# Mutating a nanobody against a methyl-accepting chemotaxis protein

The target is a methyl-accepting chemotaxis protein from Gammaproteobacteria.

Target sequence: MDRPLLLVWQDEFSQQVPIIDEQHRAILATINSLHYFLQQGLEFESLLPTVKLLISYIVFHYKTEEGILNSTEYPELKNYQQLMDNLITEFKVVCEHAKHQKRPEQVLIFLKDWWQAHLSEHKTITPYLHDWSGEYCRVDKLGEREK

Starting nanobody, numbered sequentially along its chain: EVQLVESGGGLVQPGGSLRLSCAASGRTFRNLPFAWYRQAPGKGRELVAGIFSFGTTFYADSVKGRFTISRDNAKNTLYLQMNSLRPEDTAVYYCVAFEKVNADGEVDPGSADDYWGQGTLVTVSS

Predicted starting complex, target first:
Amino acid sequence: MDRPLLLVWQDEFSQQVPIIDEQHRAILATINSLHYFLQQGLEFESLLPTVKLLISYIVFHYKTEEGILNSTEYPELKNYQQLMDNLITEFKVVCEHAKHQKRPEQVLIFLKDWWQAHLSEHKTITPYLHDWSGEYCRVDKLGEREK
Amino acid sequence: EVQLVESGGGLVQPGGSLRLSCAASGRTFRNLPFAWYRQAPGKGRELVAGIFSFGTTFYADSVKGRFTISRDNAKNTLYLQMNSLRPEDTAVYYCVAFEKVNADGEVDPGSADDYWGQGTLVTVSS
Repeated sequence: MDRPLLLVWQDEFSQQVPIIDEQHRAILATINSLHYFLQQGLEFESLLPTVKLLISYIVFHYKTEEGILNSTEYPELKNYQQLMDNLITEFKVVCEHAKHQKRPEQVLIFLKDWWQAHLSEHKTITPYLHDWSGEYCRVDKLGEREK
Repeated sequence: EVQLVESGGGLVQPGGSLRLSCAASGRTFRNLPFAWYRQAPGKGRELVAGIFSFGTTFYADSVKGRFTISRDNAKNTLYLQMNSLRPEDTAVYYCVAFEKVNADGEVDPGSADDYWGQGTLVTVSS
């Protein structure tokens, strides 16, 4: 399909947590940019900086969620941390295969599948994101890992 | 503890189809990578198909286009749809869950951090 958007924002994507929604929108915007340039026939190698930026931002997004979930005592936090670790490894695998097989569309397939899985994970984590006090703006708490 | 139970094996004619299921139980299964491995009599175990935590799939060349791996995280179940079965597909099929994907893009079934089912036998014979 010759459309510029792979993932159109839907109102049901909102988690009613502004920082999370902003990060989700930024992720989708970047995925759509990759989709556009791949449709234009750009070499995968020229898109690698954008792909690396995207995975770094997705990791940052998970760290934001992890920081909130730690402060609200989400009971499955260790499982959520493992999911982030798997994401990093799996994304590297997908990128190497896409490069060696000359099939860059596999990266978009991964990102689309990840988005659906991530939305599904929000069914269990969003109640604990809503328990955020809302008053704290202490940067030193965001991104801290549970010990 | 993580447990995997395979089902759906049996005797089938060449060209036939079977669907294998793997029921998973445990606290972490919906977030794990899975694979199907098989072992023919007198041979080592070999990868058939894998599916990552986020849905990306891999297939051995010998089954590509004929087999489809899928997962249903709501039911904690892994599936292998096997079409156009051949006598060389005869094997015990194992469901495997892994704690971590290798950084080099391989799933290593010999890892101390993986979990294996007991297997289900598929026989393809006229």

All structures and effects on binding here are computational predictions, not measurements.

## Trial 1: What do S to K at position 53, F to Y at 54, F to D at 58 and K to T at 100 do?

Together they are expected to hurt, so the starting design stays. Three mutations sit in the binder's CDR2 loop and the last in CDR3. Neither design can be placed reliably on the target, so contacts cannot explain the difference.

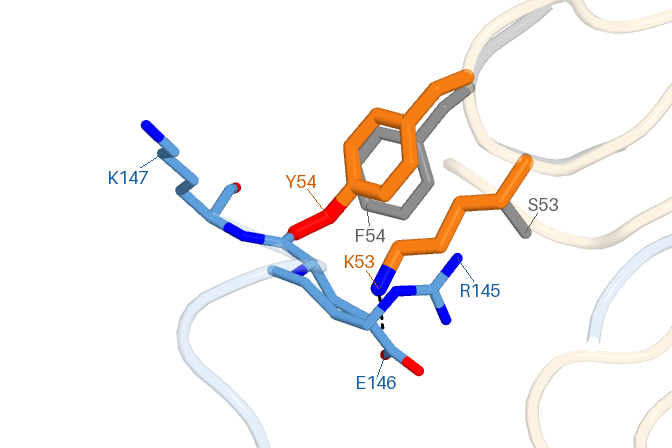
S to K at position 53 and F to Y at 54, with the old binder laid onto the new pose, old side chains in gray, new ones in orange and target R145, E146 and K147 in blue. Dashes in these pictures mark polar contacts in a single prediction; the discussion ignores those that don't recur across predictions.

## Trial 2: What about R to Y at position 27 and P to K at 33?

This CDR1 pair is predicted to bind far better and becomes the best design so far. The binder now has a defined position, with its K33 hydrogen bonding to N86 on a target helix. Lysine offers a long, flexible donor that proline lacks, and removing proline may also free the backbone. Binder Y27 makes no lasting contact.

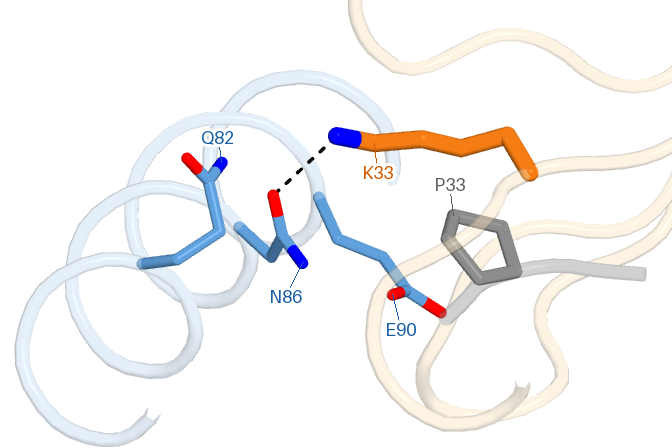
P to K at position 33, with target Q82, N86 and E90.

## Trial 3: Does Y to R at position 27 matter?

Predicted binding is about the same, and Y27 stays for now. Neither side chain engages the target consistently. This variant differs from the start only by K33, which credits the previous gain to that mutation.

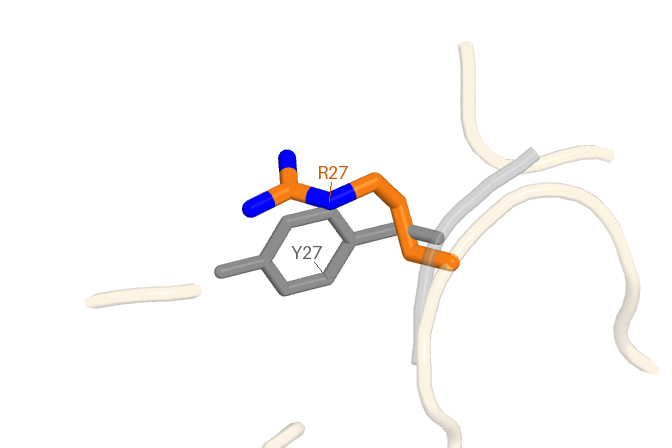
Y to R at position 27, with no target residue close enough to draw.

## Trial 4: How do T to V at position 28, R to G at 30, S to D at 53 and G to A at 55 fare?

They underperform badly in silico and are dropped. Beforehand, binder R30 rests against target L83 and forms a salt bridge with E121, while binder T28 grazes target N79. The backbones of binder S53 and G55 hydrogen bond to target E90. The variant has no dependable placement. Losing the arginine and putting an acid near E90 could both contribute, but neither is tested alone.

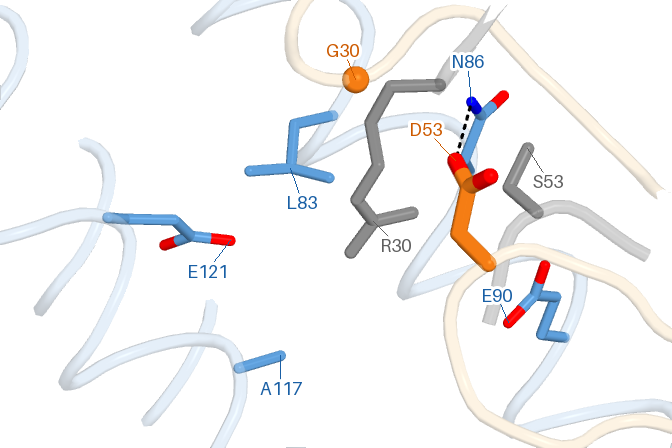
R to G at position 30 and S to D at 53, with target L83, N86, E90, A117 and E121.

## Trial 5: What comes of Y to R at position 27, S to V at 53, E to D at 99 and D to V at 114?

The combination is expected to help, and all four mutations carry forward. Binder V53 gives up serine's hydrogen bond to target N86 but still lies against it and keeps the backbone bond to target E90.

In CDR3, where E99 only brushes target Q82, the shorter D99 makes a backbone hydrogen bond to it. Binder N31 also gains a bond to the backbone of target L83. Binder positions 27 and 114 have no stable contacts, making 53 and 99 the likelier contributors.

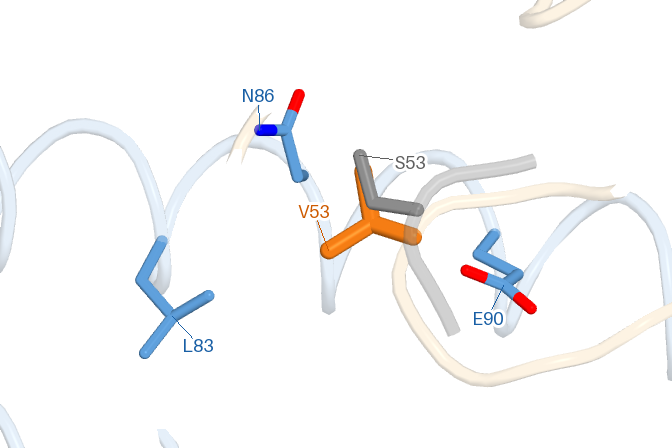
S to V at position 53, with target L83, N86 and E90.

## Trial 6: What does G to F at position 105 do?

It outperforms by a wide margin in silico and is kept. Binder G105, in CDR3, skims target T89 and V93, yet F105 has no persistent target contact. The gains appear nearby: binder D99 adds a hydrogen bond to target Q82, and binder V101 settles against target D85. Replacing flexible glycine may favor a loop shape that presents these neighbors better.

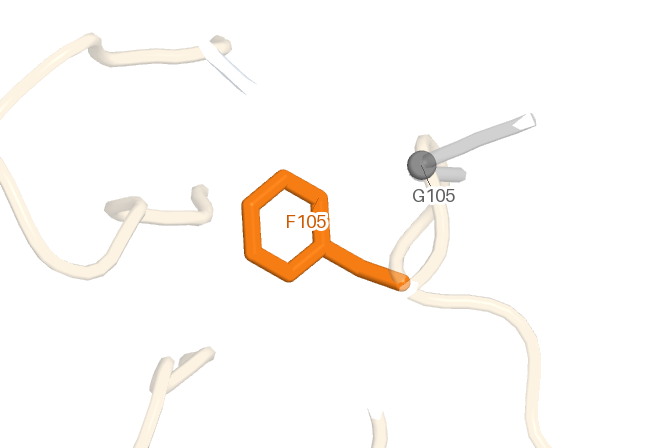
G to F at position 105, with the old binder laid onto the new pose and no target residue close enough to draw.

## Trial 7: Does V to N at position 53 matter?

The variant is predicted to bind worse, so valine stays. Both residues lie against target N86 and bond through their backbone to target E90, so the contacts do not explain the loss. Valine's compact, branched shape may simply suit this part of CDR2.

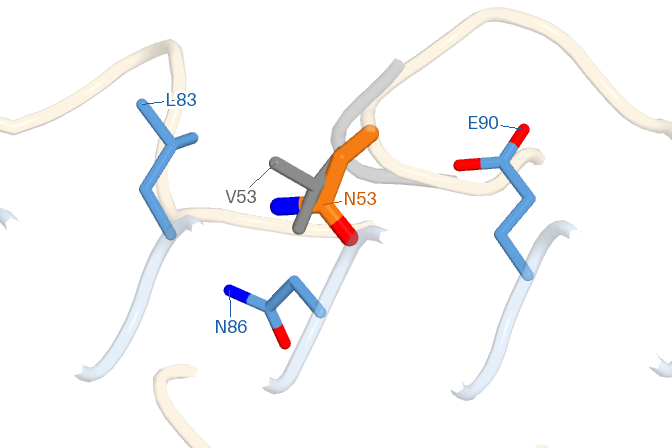
V to N at position 53, with target L83, N86 and E90.

## Trial 8: How does F to L at position 52 fare?

It performs about equally in silico and is not adopted. Binder F52 covers target E90 and V93, whereas the smaller leucine reaches only E90. Binder F54 also loses target A117, but binder T28 gains a hydrogen bond to target N79 and binder F58 meets target H97. These shifts may cancel out.

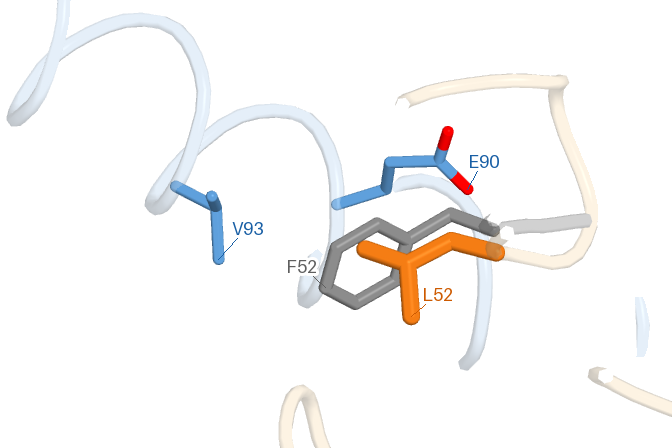
F to L at position 52, with target E90 and V93.

## Trial 9: What about T to S at position 28 and F to K at 54?

The pair is expected to hurt severely and is discarded. Binder T28 is peripheral, but F54 nestles among target L83, L87, E90, F110, W114 and A117, a largely hydrophobic pocket. The variant has no clear binding position. Burying a charged lysine is costly, which makes position 54 the likelier cause.

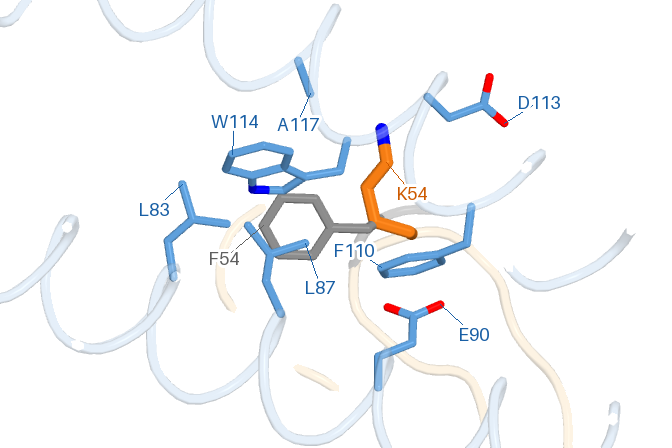
F to K at position 54, with target residues including L83, L87, F110 and W114.

## Trial 10: What do G to K at position 55 and T to R at 56 do?

This design is predicted to bind much worse and is set aside. Binder G55 and T56 both hold target E90 through backbone hydrogen bonds, and the threonine hydroxyl bonds to it too. These bonds vanish: K55 only grazes target E90 and D113, while R56 lies against target V94 and H97 and bonds to the latter.

Binder N31, F52 and F54 lose contacts as well. Positive charge near a glutamate seems a poor substitute for precisely placed hydrogen bonds.

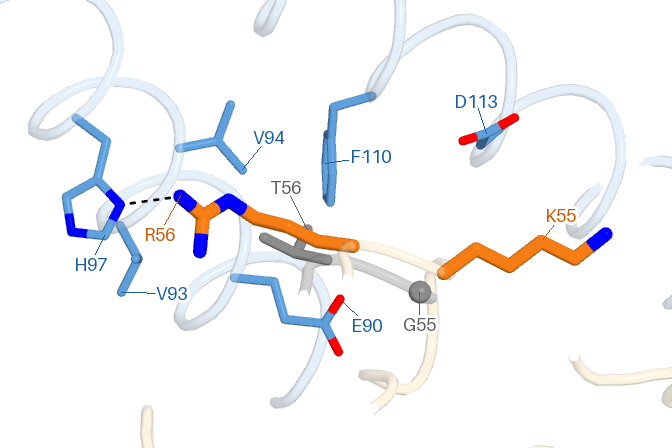
G to K at position 55 and T to R at 56, with target residues including E90, V94, H97 and D113.

## Trial 11: What comes of R to Y at position 30 and G to S at 55?

Little change in binding is expected, and neither mutation is kept. Binder Y30 still leans on target L83 but lacks arginine's salt bridge to target E121. Binder S55 preserves the backbone bond to target E90. The salt bridge therefore looks dispensable, and position 55 can accept a small side chain, at least in this pairing.

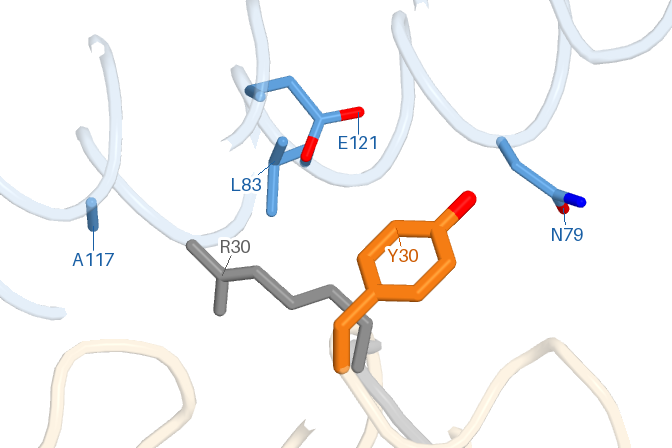
R to Y at position 30, with target N79, L83, A117 and E121.

## Trial 12: How do R to H at position 30, N to M at 31, F to H at 52 and T to Y at 56 fare?

They underperform sharply in silico and are dropped. Binder H30 hydrogen bonds to target E121 but no longer touches L83. Binder M31 cannot reproduce asparagine's bonds to the backbone of target N79 and L83, and binder H52 loses target V93.

Binder Y56 reaches further, adding target V93 and H97, but gives up the side-chain bond to E90. The lost hydrogen bonds may outweigh that extra surface, though no single mutation can be blamed.

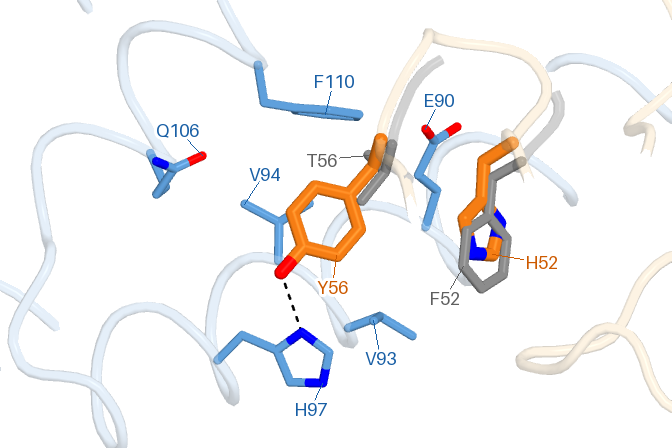
F to H at position 52 and T to Y at 56, with target residues including E90, V93, V94 and H97.

## Trial 13: What about F to K at position 54 and A to M at 103?

Predicted binding is far worse, so neither carries forward. Binder A103 only skims target T89 and V93, while F54 fills the hydrophobic pocket. The variant cannot be placed with confidence. Lysine at 54 has now given this result with two different partners, strengthening the case against it.

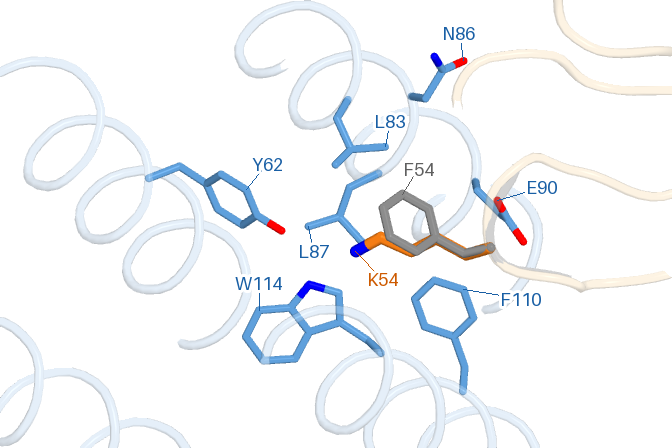
F to K at position 54, laid onto the earlier design's pose, with target residues including L83, L87, F110 and W114.

## Trial 14: What do N to D at position 31, F to R at 52, F to S at 54 and N to G at 102 do?

They are expected to hurt greatly and are discarded. No reliable complex emerges, so only the old contacts offer clues. Serine is too small to fill the pocket around binder F54, arginine replaces the ring over target V93, and aspartate lacks the donor that binder N31 offers the target backbone. Binder N102 has only a glancing contact with target T89 to lose.

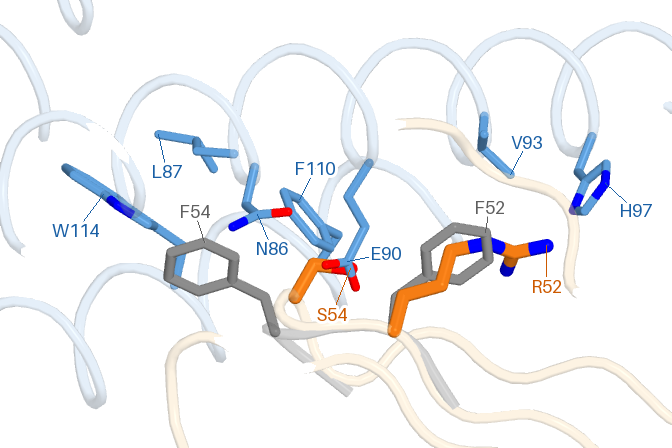
F to R at position 52 and F to S at 54, laid onto the earlier design's pose, with target residues including L87, E90, V93 and W114.

## Trial 15: Does F to H at position 54 matter?

This single mutation is predicted to bind far worse, and phenylalanine stays. Histidine still touches target L87, E90 and F110, adds N86 and bonds to the L83 backbone, but it loses the packing against L83, W114 and A117. Binder N31 also trades contacts with target Q82 and L83 for ones with N79.

With position 54 isolated, the likely lesson is that a smaller, polar ring cannot replace phenylalanine's hydrophobic surface, even with a new hydrogen bond.

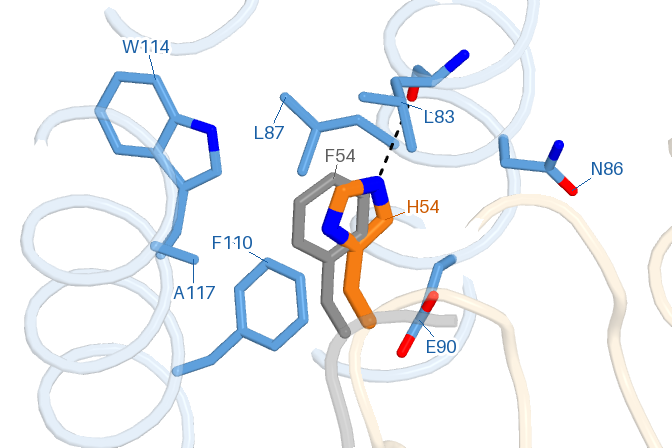
F to H at position 54, with target L83, N86, L87, E90, F110, W114 and A117.

## Trial 16: What comes of R to Y at position 30, V to T at 53, D to G at 99 and V to F at 101?

The set underperforms in silico and is not kept. Binder T53 and N31 gain hydrogen bonds to target N86. However, binder Y30 lacks the salt bridge to target E121, G99 lets go of target Q82, and F101 swaps target D85 for T89. Since Y30 is tolerated in trial 11, the CDR3 changes or the loss of V53 are likelier causes.

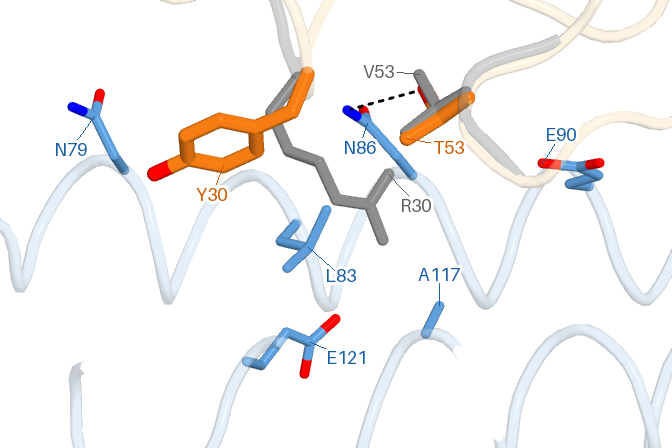
R to Y at position 30 and V to T at 53, with target residues including L83, N86, E90 and E121.

## Trial 17: How do R to Y at position 30, V to Q at 53, F to I at 54 and T to L at 56 fare?

Much worse binding is predicted, and the best design so far stands. The variant finds no well-defined position. Isoleucine is hydrophobic but may not fill the pocket as binder F54 does, and leucine lacks the hydroxyl that binder T56 offers target E90. Their effects cannot be separated from those at 30 and 53.

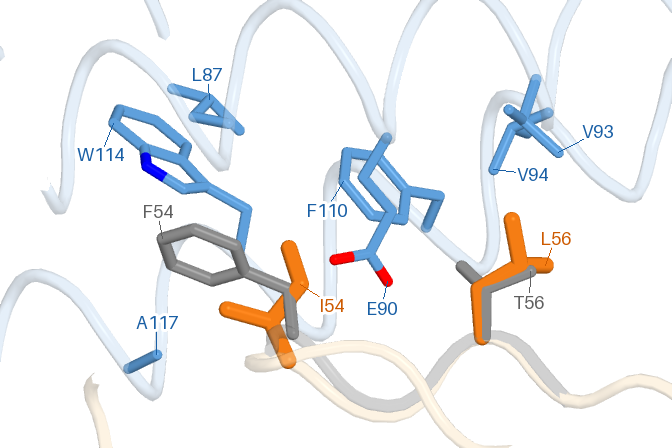
F to I at position 54 and T to L at 56, laid onto the earlier design's pose, with target residues including L87, E90, V94 and W114.

## Trial 18: What about F to W at position 52, T to N at 56, D to N at 99 and N to Y at 102?

These mutations are expected to hurt considerably and are dropped. Binder W52 and Y102 keep their predecessors' contacts. Binder N56 loses the side-chain bond to target E90, N99 holds target Q82 only through a backbone bond, and V101 shifts from target D85 to T89. Binder T28 and N31 gain hydrogen bonds, so the contacts only partly explain such a large drop.

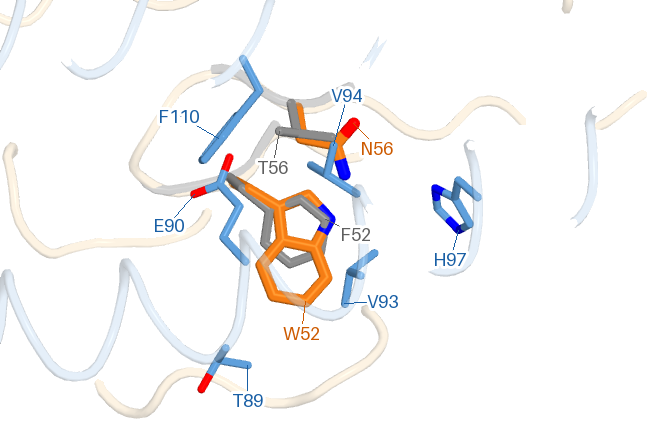
F to W at position 52 and T to N at 56, with target residues including E90, V93 and V94.

## The resulting design

The best design overall comes from trial 6. It has a confidently modelled interface and is predicted to bind far better than the start. It carries P to K at position 33, S to V at 53, E to D at 99, G to F at 105 and D to V at 114.

Final sequence: EVQLVESGGGLVQPGGSLRLSCAASGRTFRNLKFAWYRQAPGKGRELVAGIFVFGTTFYADSVKGRFTISRDNAKNTLYLQMNSLRPEDTAVYYCVAFDKVNADFEVDPGSADVYWGQGTLVTVSS

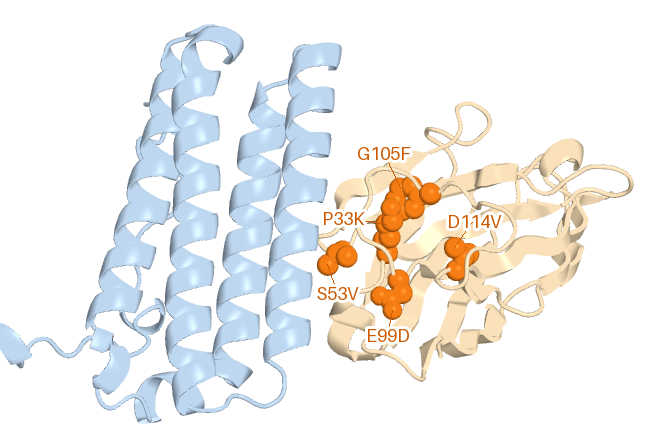
The whole final complex, with the target pale blue, the binder pale orange and side chains that differ from the start as orange spheres.

## What this target wants from a binder

The predictions favor a CDR2 loop that fills the hydrophobic pocket among the target's helices and surrounds target E90 with hydrogen bonds. That means phenylalanine at binder position 54, compact valine at 53, a small residue at 55 and threonine's hydroxyl at 56. At 52, phenylalanine or leucine supplies nonpolar packing.

In CDR1, they favor lysine over proline at 33, asparagine at 31 to bond to the target backbone, and a side chain at 30 that can cover target L83. In CDR3, they favor D99 against target Q82 and V101 against target D85 and N86, with F105 apparently helping indirectly.

The predictions argue most strongly against charged or polar replacements for binder F54 and long basic side chains at 55 and 56 together. Every combination that removes the hydrogen-bonding side chain of binder N31, T56 or D99 also underperforms, although none of those mutations is tested alone.